How does an antibody grip a surface where nonpolar side chains lie among charged ones and exposed backbone? It has to cover the greasy parts without stranding polar groups away from water. That is the problem posed by this site on a dinitrogenase iron-molybdenum cofactor biosynthesis domain-containing protein from Pleomorphomonas.

The target sequence is: MTILFAVPSDAPGGVDADISGHFGHCDAFSLFRIDNGRVVETTIIPAEPHDNCLAPVRLLALRGVTAIAAYGMGARPLDGFVASGIQPYHAGELRRVGDVVDAFVTGRLAAFSSDHTCAHHAEDAAGCGHDH

The binder, an antibody Fv, starts as: VH: QVQLVQSGAEVKKPGSSVKVSCKASGGTSSRYTLSWVRQAPGQGLEYLGYIISFLDLERYNQKFKGRVTITADKSTSTAYMELSSLRSEDTAVYYCARIYVTFRKYDGSDYWGQGTMVTVSS VL: DVVMTQSPLSLPVTLGQPASISCRSSQSLVRFDGNNYLYWFQQRPGQSPRRLIYKGSNRDSGVPDRFSGSGSGTDFTLKISRVEAEDVGVYYCMQRVQQPHTFGQGTKLEIK

Modelled complex:
Amino acid sequence: MTILFAVPSDAPGGVDADISGHFGHCDAFSLFRIDNGRVVETTIIPAEPHDNCLAPVRLLALRGVTAIAAYGMGARPLDGFVASGIQPYHAGELRRVGDVVDAFVTGRLAAFSSDHTCAHHAEDAAGCGHDH
Amino acid sequence: QVQLVQSGAEVKKPGSSVKVSCKASGGTSSRYTLSWVRQAPGQGLEYLGYIISFLDLERYNQKFKGRVTITADKSTSTAYMELSSLRSEDTAVYYCARIYVTFRKYDGSDYWGQGTMVTVSS
Amino acid sequence: DVVMTQSPLSLPVTLGQPASISCRSSQSLVRFDGNNYLYWFQQRPGQSPRRLIYKGSNRDSGVPDRFSGSGSGTDFTLKISRVEAEDVGVYYCMQRVQQPHTFGQGTKLEIK
Repeated sequence: MTILFAVPSDAPGGVDADISGHFGHCDAFSLFRIDNGRVVETTIIPAEPHDNCLAPVRLLALRGVTAIAAYGMGARPLDGFVASGIQPYHAGELRRVGDVVDAFVTGRLAAFSSDHTCAHHAEDAAGCGHDH
Repeated sequence: QVQLVQSGAEVKKPGSSVKVSCKASGGTSSRYTLSWVRQAPGQGLEYLGYIISFLDLERYNQKFKGRVTITADKSTSTAYMELSSLRSEDTAVYYCARIYVTFRKYDGSDYWGQGTMVTVSS
Repeated sequence: DVVMTQSPLSLPVTLGQPASISCRSSQSLVRFDGNNYLYWFQQRPGQSPRRLIYKGSNRDSGVPDRFSGSGSGTDFTLKISRVEAEDVGVYYCMQRVQQPHTFGQGTKLEIK
């Protein structure tokens, strides 16, 4: 089974980068193609500035991402991931992208839930993280 | 309480195109997938494509590659499906449906249009 | 694409007797929240499809309690405890784990 796993990343991305605190306003997404529990390809795509908290969801969906890890997100992005078939996971306390990938492939990441979303619809946008 | 009202029946010649509309009224949620499904006489349901409204993301059944175009006009709450290069086997009832899939405890309601009969004959 | 396979494709039933329809998927329909994203629809003659069951086993509002859904993973069943004349029609299973959402072939229920 092949999975394309995304981790929002600080520049320059990749396994040695820090996971971004803001999936919607990260510097890049580190994409890991995982086949039978092994990373077989790494691609780093730059994230562009945006005012729409669903733009990153659309980007990842167009790239064929099937899973993402993040510290948190609003209800709107989470609905977007679910609707597009992207499974969300919680990054927990992990800071390094490589550690997140290792936890994912070994089944140590918890699935994301409604308890992990920002409360209410305020900015939902809160998952987008800024005063837009 | 969303209602989906589709355009009327059409008779088309082989090689032509058809464009079916689907107008929504009621409801307040923008978090839906609009799907187009067809049903040939006496046959099962066949998926054509969809648009995830709040992502502006459309995808098509590979079987219809290059022949189906799905669009939406948010100002009129109307979606369209266009099928080109029509053949007799494209004779079917075409449905639009608003489908809600969420991570929440329960799904919202599904809403289906009344269907549009498209007949392709020479 | 996720392939959905129904059996039987034709189901003649005597009024008042139970009916059972099987649906199998080519991959698991369980998502990260533990739910089965399997849906059952009824299509009465001349009508649009109507959702009966969502997320494996939950009846929609207004659906009689003689309808029940069960199963998990890749194997699912729709049961009608006592078939009534109004139950005539075609029944479809559908998965919503992965786009595009896909349907089974349909099971035509008839009163014999």

Binder residues are marked VH or VL and numbered sequentially along each chain, not by an antibody scheme. All structures and binding effects here are computed predictions, not measurements. Each mutant is built on, and compared with, the best design so far, called the incumbent.

What does R to H at position 104 of VH do? This CDR-H3 arginine forms a salt bridge with target D79. The change is predicted to be harmless, and the incumbent stays. The pose shifts and the histidine rests against target S114, which suggests that the bridge is replaceable.

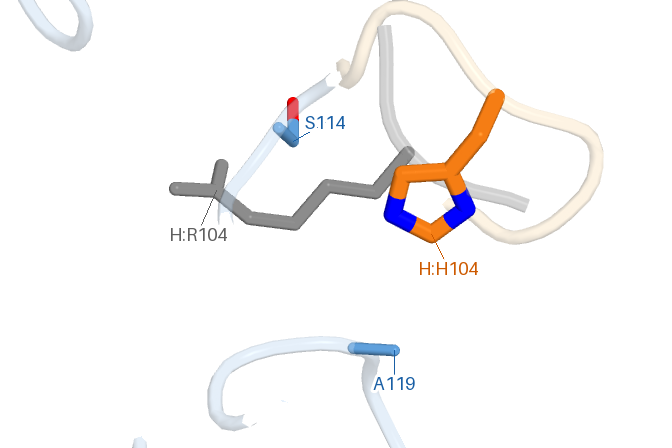
R to H at VH position 104 near target S114 and A119, with the old binder laid onto the new pose, the old side chain gray, the new one orange and target residues blue. Dashes in these pictures mark polar contacts in a single prediction; the description keeps to bonds found in a majority of the models.

What about R to L at position 31 of VL? In CDR-L1, the arginine lies against target V82 and G85 and hydrogen-bonds to the V82 backbone. Predicted binding is about the same, so the change is not kept. Leucine meets target Q87 instead, perhaps offsetting the lost contacts.

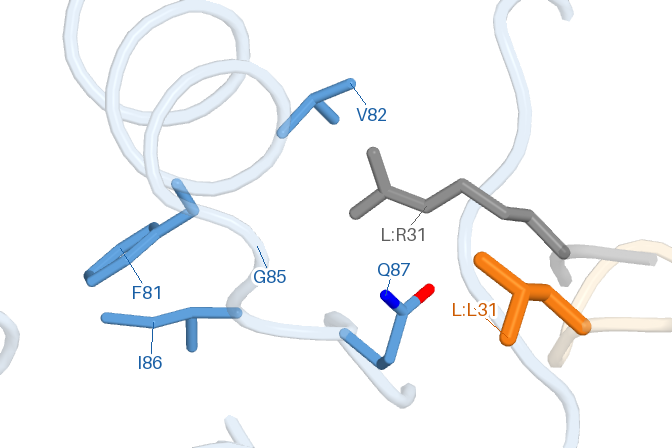
R to L at VL position 31, with target V82, G85 and Q87.

How does T to M at position 102 of VH fare? The CDR-H3 threonine only grazes target D79 and V82. The mutant is predicted to be neutral and is set aside. Methionine just brushes D79. VH F103 gains a backbone hydrogen bond with D79 and contact with target S113, possibly balancing the loss of the VH R104 salt bridge.

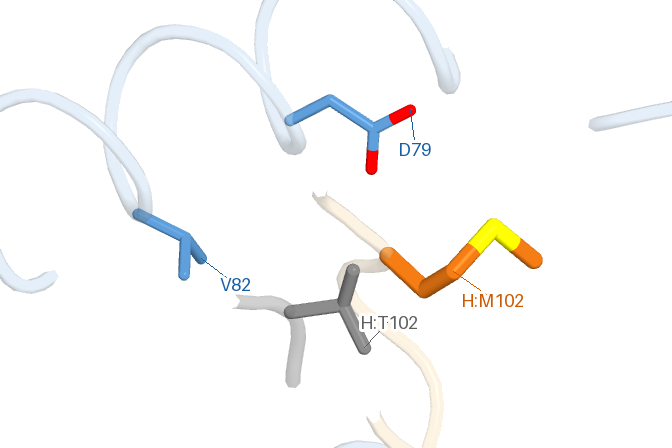
T to M at VH position 102, with target D79 and V82.

What if VH takes both R to S at position 31 and R to Y at position 104? Both arginines form salt bridges with target D79, and R31, in CDR-H1, also lies against the like-charged target R76. The pair is predicted to weaken binding and is dropped. The complex cannot be modelled reliably, so contacts offer no explanation, and neither change can be blamed alone.

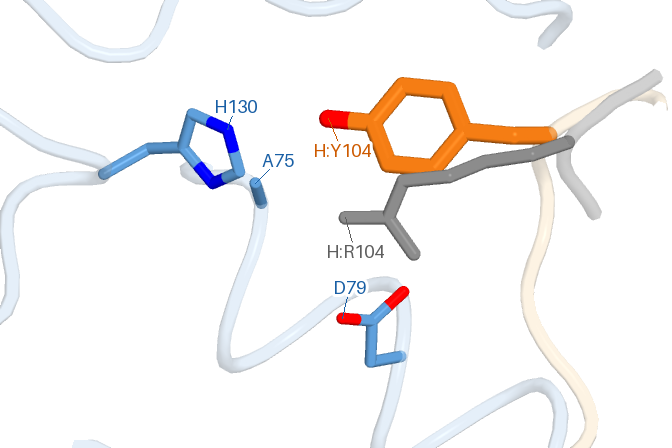
R to Y at VH position 104, with target A75, D79 and H130.

And R to H at position 31 of VH, on its own? This replaces the same arginine beside target R76 and D79. It is predicted to be harmless, leaving the incumbent in place. Histidine hardly reaches D79, so an attraction and a repulsion may have vanished together.

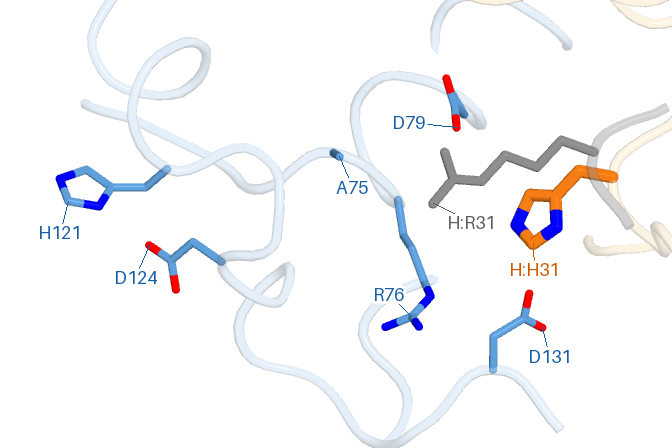
R to H at VH position 31, with target R76 and D79.

What comes of Q to V at position 99 of VL? This CDR-L3 glutamine has only marginal contact with target A83. Predicted binding holds level, and glutamine stays. Valine has no lasting partner. VH Y50 and R59 gain hydrogen bonds to the backbone of target A83 and S84 while VH R104 loses its bridge, apparently an even trade.

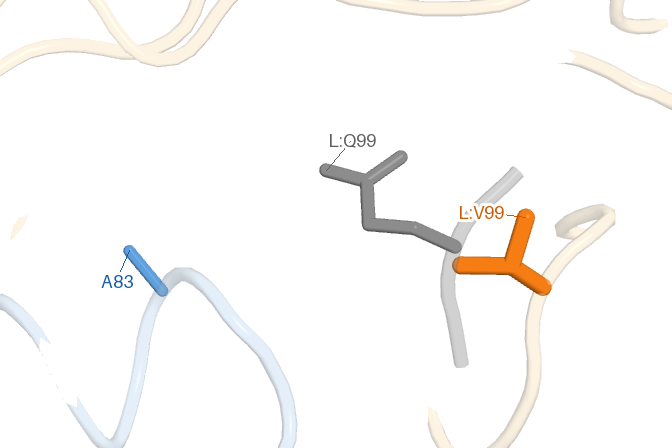
Q to V at VL position 99, with target A83.

What does L to Y at position 55 of VH do? The CDR-H2 leucine nestles against target L54, V57 and G80 and makes a backbone hydrogen bond with R58. The change is predicted to be very harmful and is rejected. No dependable pose emerges, but a plausible reading is that this nonpolar patch cannot accommodate a larger ring tipped with a hydroxyl.

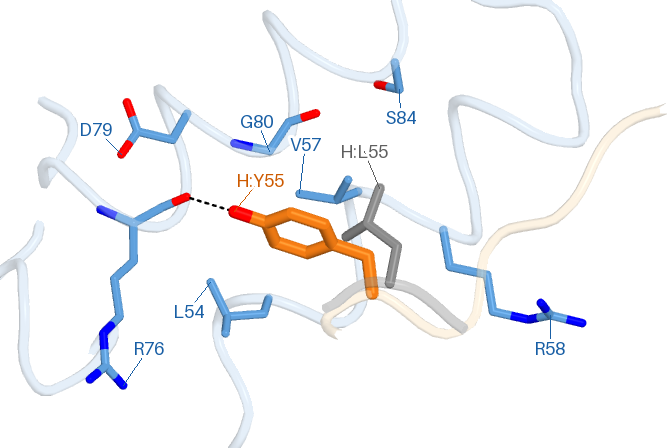
L to Y at VH position 55, with target L54, V57, R58 and G80.

How about V to P at position 101 of VH? The CDR-H3 valine skims target V82. Proline is predicted to make little difference and is not adopted. It has no stable target contact, while VH F103 reaches target S113 and VH R104 loses its bridge. The valine probably contributes little in this design.

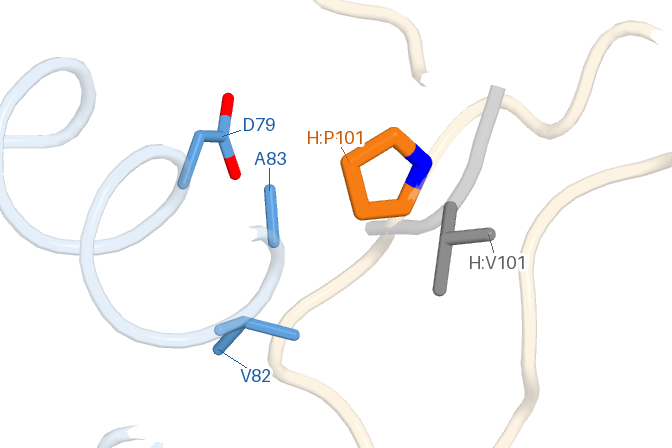
V to P at VH position 101, with target D79, V82 and A83.

What happens with T to S at position 102 of VH? The threonine sits at the fringe of target D79 and V82. This change is predicted to strengthen binding, and the mutant becomes the incumbent. Serine itself only grazes V82, but VH V101 now meets target A83 and VH F103 meets F112 and S113, although the VH R104 bridge goes. Removing a methyl group may let the loop settle its neighbors more snugly.

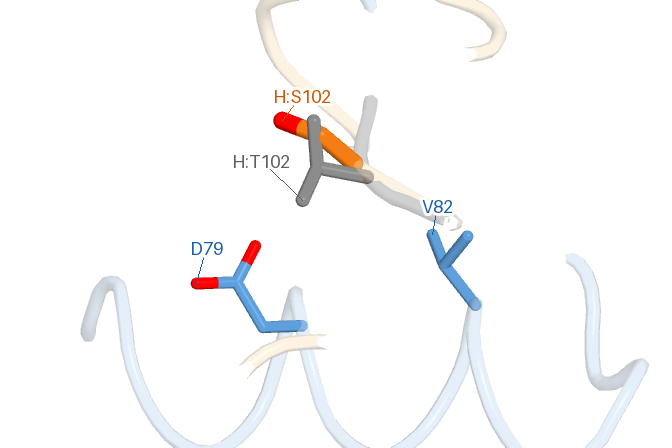
T to S at VH position 102, with target D79 and V82.

What of I to T at position 52 with V to M at position 101, both in VH? The CDR-H2 isoleucine contacts target A83, and the valine contacts V82 and A83. Together the changes are predicted to be harmful, and neither is kept. Threonine has no steady partner and methionine retains only V82. VH F103 trades target V82 and F112 for A75 and D79, and the VH R104 bridge returns. Uncovering A83 may be the cost, though the two effects cannot be separated.

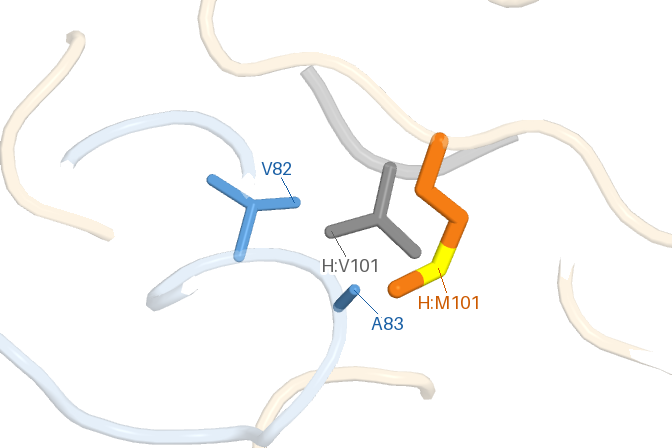
V to M at VH position 101, with target V82 and A83.

How does R to P at position 31 of VL fare? In the incumbent, this arginine leans on target G85. Proline is predicted to be harmless but is not carried forward. It makes no lasting contact, while VH R31 gains one with target R76. As with leucine, the position seems tolerant.

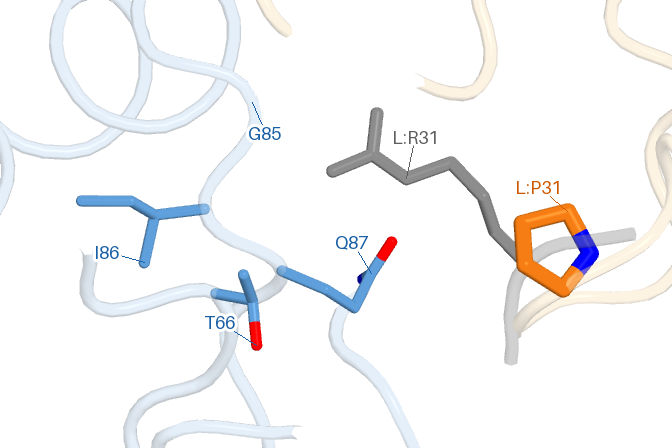
R to P at VL position 31, with target T66, G85 and Q87.

What about R to F at position 59 of VH? This CDR-H2 arginine hydrogen-bonds to the backbone of target A61. Computed binding is essentially unchanged, and the incumbent stands. The ring lies on target S84, VH Y50 bonds to the A83 backbone and VH L57 meets R58, which may compensate for the lost bond.

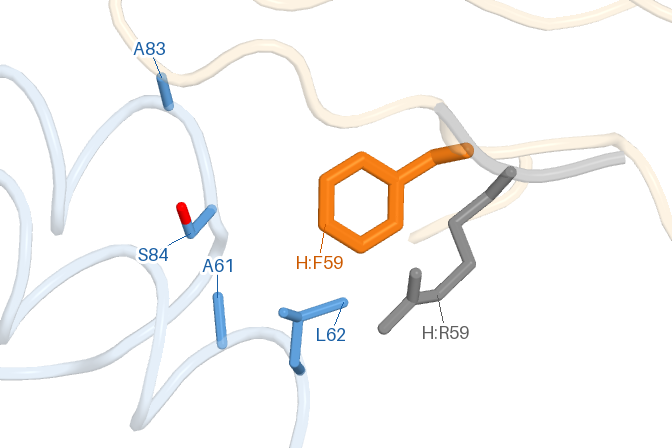
R to F at VH position 59, with target A61 and S84.

What does R to P at position 104 of VH do? The arginine now only brushes target A75 and S114. Proline is predicted to weaken binding and is discarded. It has no steady contact, but so small a loss hardly explains the result. Its rigid backbone may distort CDR-H3.

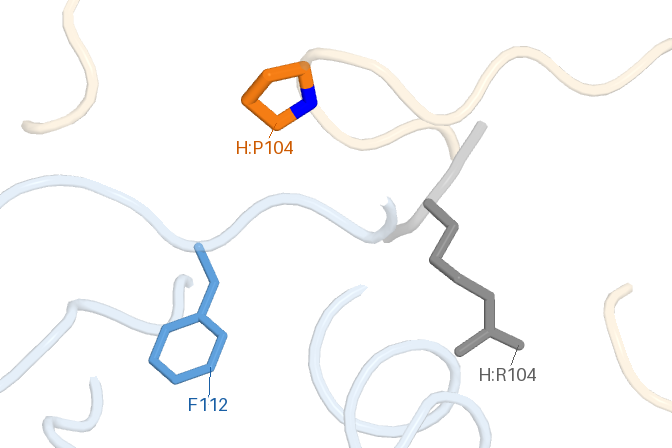
R to P at VH position 104 near target F112, with the old binder laid onto the new pose.

What if VH takes F to M at position 54 and V to F at position 101? The CDR-H2 phenylalanine covers target L54, D79, G80 and A83, and the valine touches V82 and A83. The pair is predicted to be helpful and gives the new incumbent. In a shifted pose, methionine keeps all those partners but A83, and the new ring meets V82 and G85. VH F103 leaves target L78, F112 and S113 for G85, I86 and Q87. This repacking may underlie the gain, which cannot be assigned to either change alone.

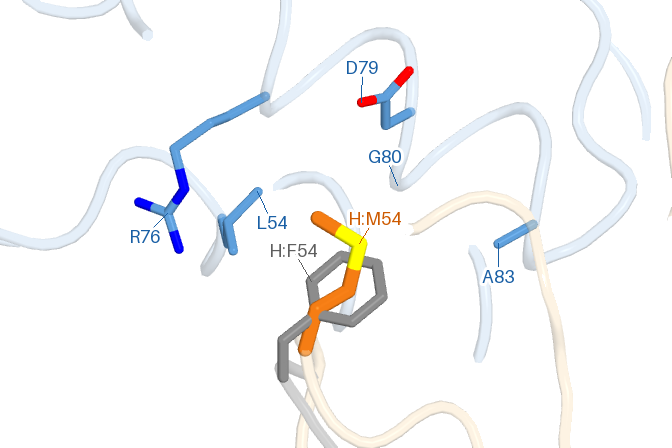
F to M at VH position 54, with target L54, D79, G80 and A83.

How about F to N at position 103 of VH? This CDR-H3 ring spans target V82, G85, I86 and Q87. Predicted binding weakens, so phenylalanine stays. Asparagine holds only V82, the pose moves, and VL F32 loses target F104 and V105. A small polar group probably cannot replace a broad face that steadies the surrounding interface.

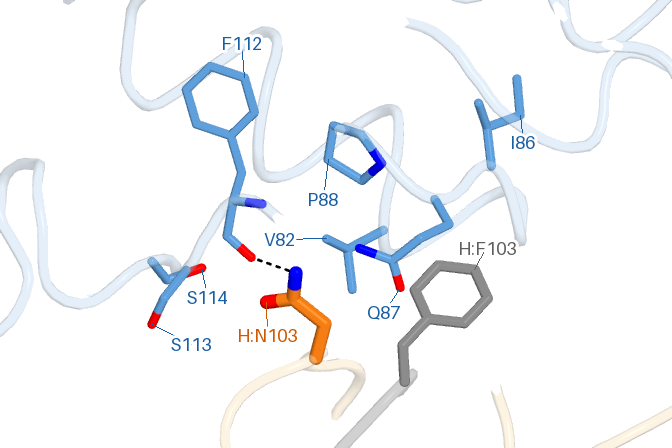
F to N at VH position 103, with target V82, I86 and Q87.

What comes of L to T at position 55 with S to G at position 102, both in VH? The leucine touches target L54 and V57 and has a backbone hydrogen bond with R58, while the serine skims V82. The mutant is predicted to weaken binding greatly and is dropped. Its pose is too uncertain to read. Threonine may be too short and polar for the patch, but glycine could also loosen CDR-H3.

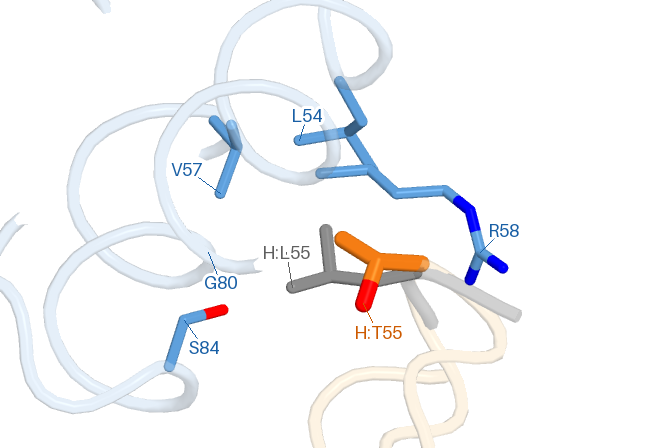
L to T at VH position 55, with target L54, V57 and R58.

What does R to S at position 31 of VH do by itself? Here the arginine rests on target D79 and V82 and forms a salt bridge with D79. The change is predicted to be helpful and is kept. Serine only grazes D79 and A83, but VH T33 gains a hydrogen bond to the A83 backbone, and VH L57 meets target R58 and A61. Since histidine is neutral in the starting design, smallness may matter more than loss of charge. The earlier pair containing this serine may suffer from its tyrosine or from its different background.

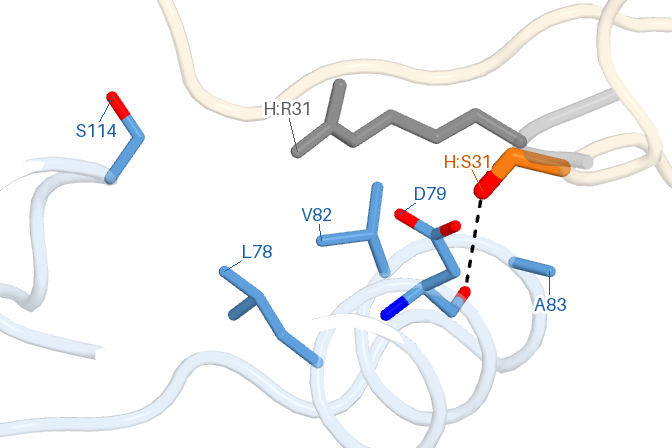
R to S at VH position 31, with target D79, V82 and A83.

This mutant is the best overall, with predicted binding far better than the starting design's and an interface modelled with moderate confidence. It carries S31, M54, F101 and S102 in VH, and VL is unchanged.

Its sequence is: VH: QVQLVQSGAEVKKPGSSVKVSCKASGGTSSSYTLSWVRQAPGQGLEYLGYIISMLDLERYNQKFKGRVTITADKSTSTAYMELSSLRSEDTAVYYCARIYFSFRKYDGSDYWGQGTMVTVSS VL: DVVMTQSPLSLPVTLGQPASISCRSSQSLVRFDGNNYLYWFQQRPGQSPRRLIYKGSNRDSGVPDRFSGSGSGTDFTLKISRVEAEDVGVYYCMQRVQQPHTFGQGTKLEIK

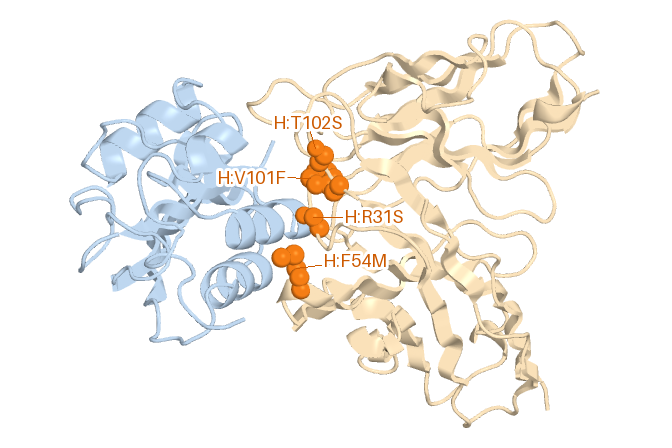
The whole final complex, with the target pale blue, the binder pale orange and the side chains that differ from the start as orange spheres.

What, then, does this target want from a binder? The predictions favor nonpolar packing, supported by hydrogen bonds to the target backbone. In CDR-H2 of VH, that means leucine at 55 against target L54 and V57, flanked by hydrophobic I52, M54 and L57. In CDR-H3, it means an aromatic ring at 103 across target V82 and G85 to Q87, a small serine at 102, and F101, whose benefit is seen only together with M54. Serine is also favored at VH 31 in this setting. VL F32 covers target I3, F104 and V105, though no mutant tests it.

Salt bridges to target D79 appear dispensable, and VL 31, VL 99 and VH 59 tolerate the replacements tried. The predictions disfavor tyrosine at VH 55, asparagine at VH 103 and proline at VH 104. Threonine at VH 52 or 55, methionine at VH 101, glycine at VH 102 and tyrosine at VH 104 are suspect too, but only on the evidence of paired changes.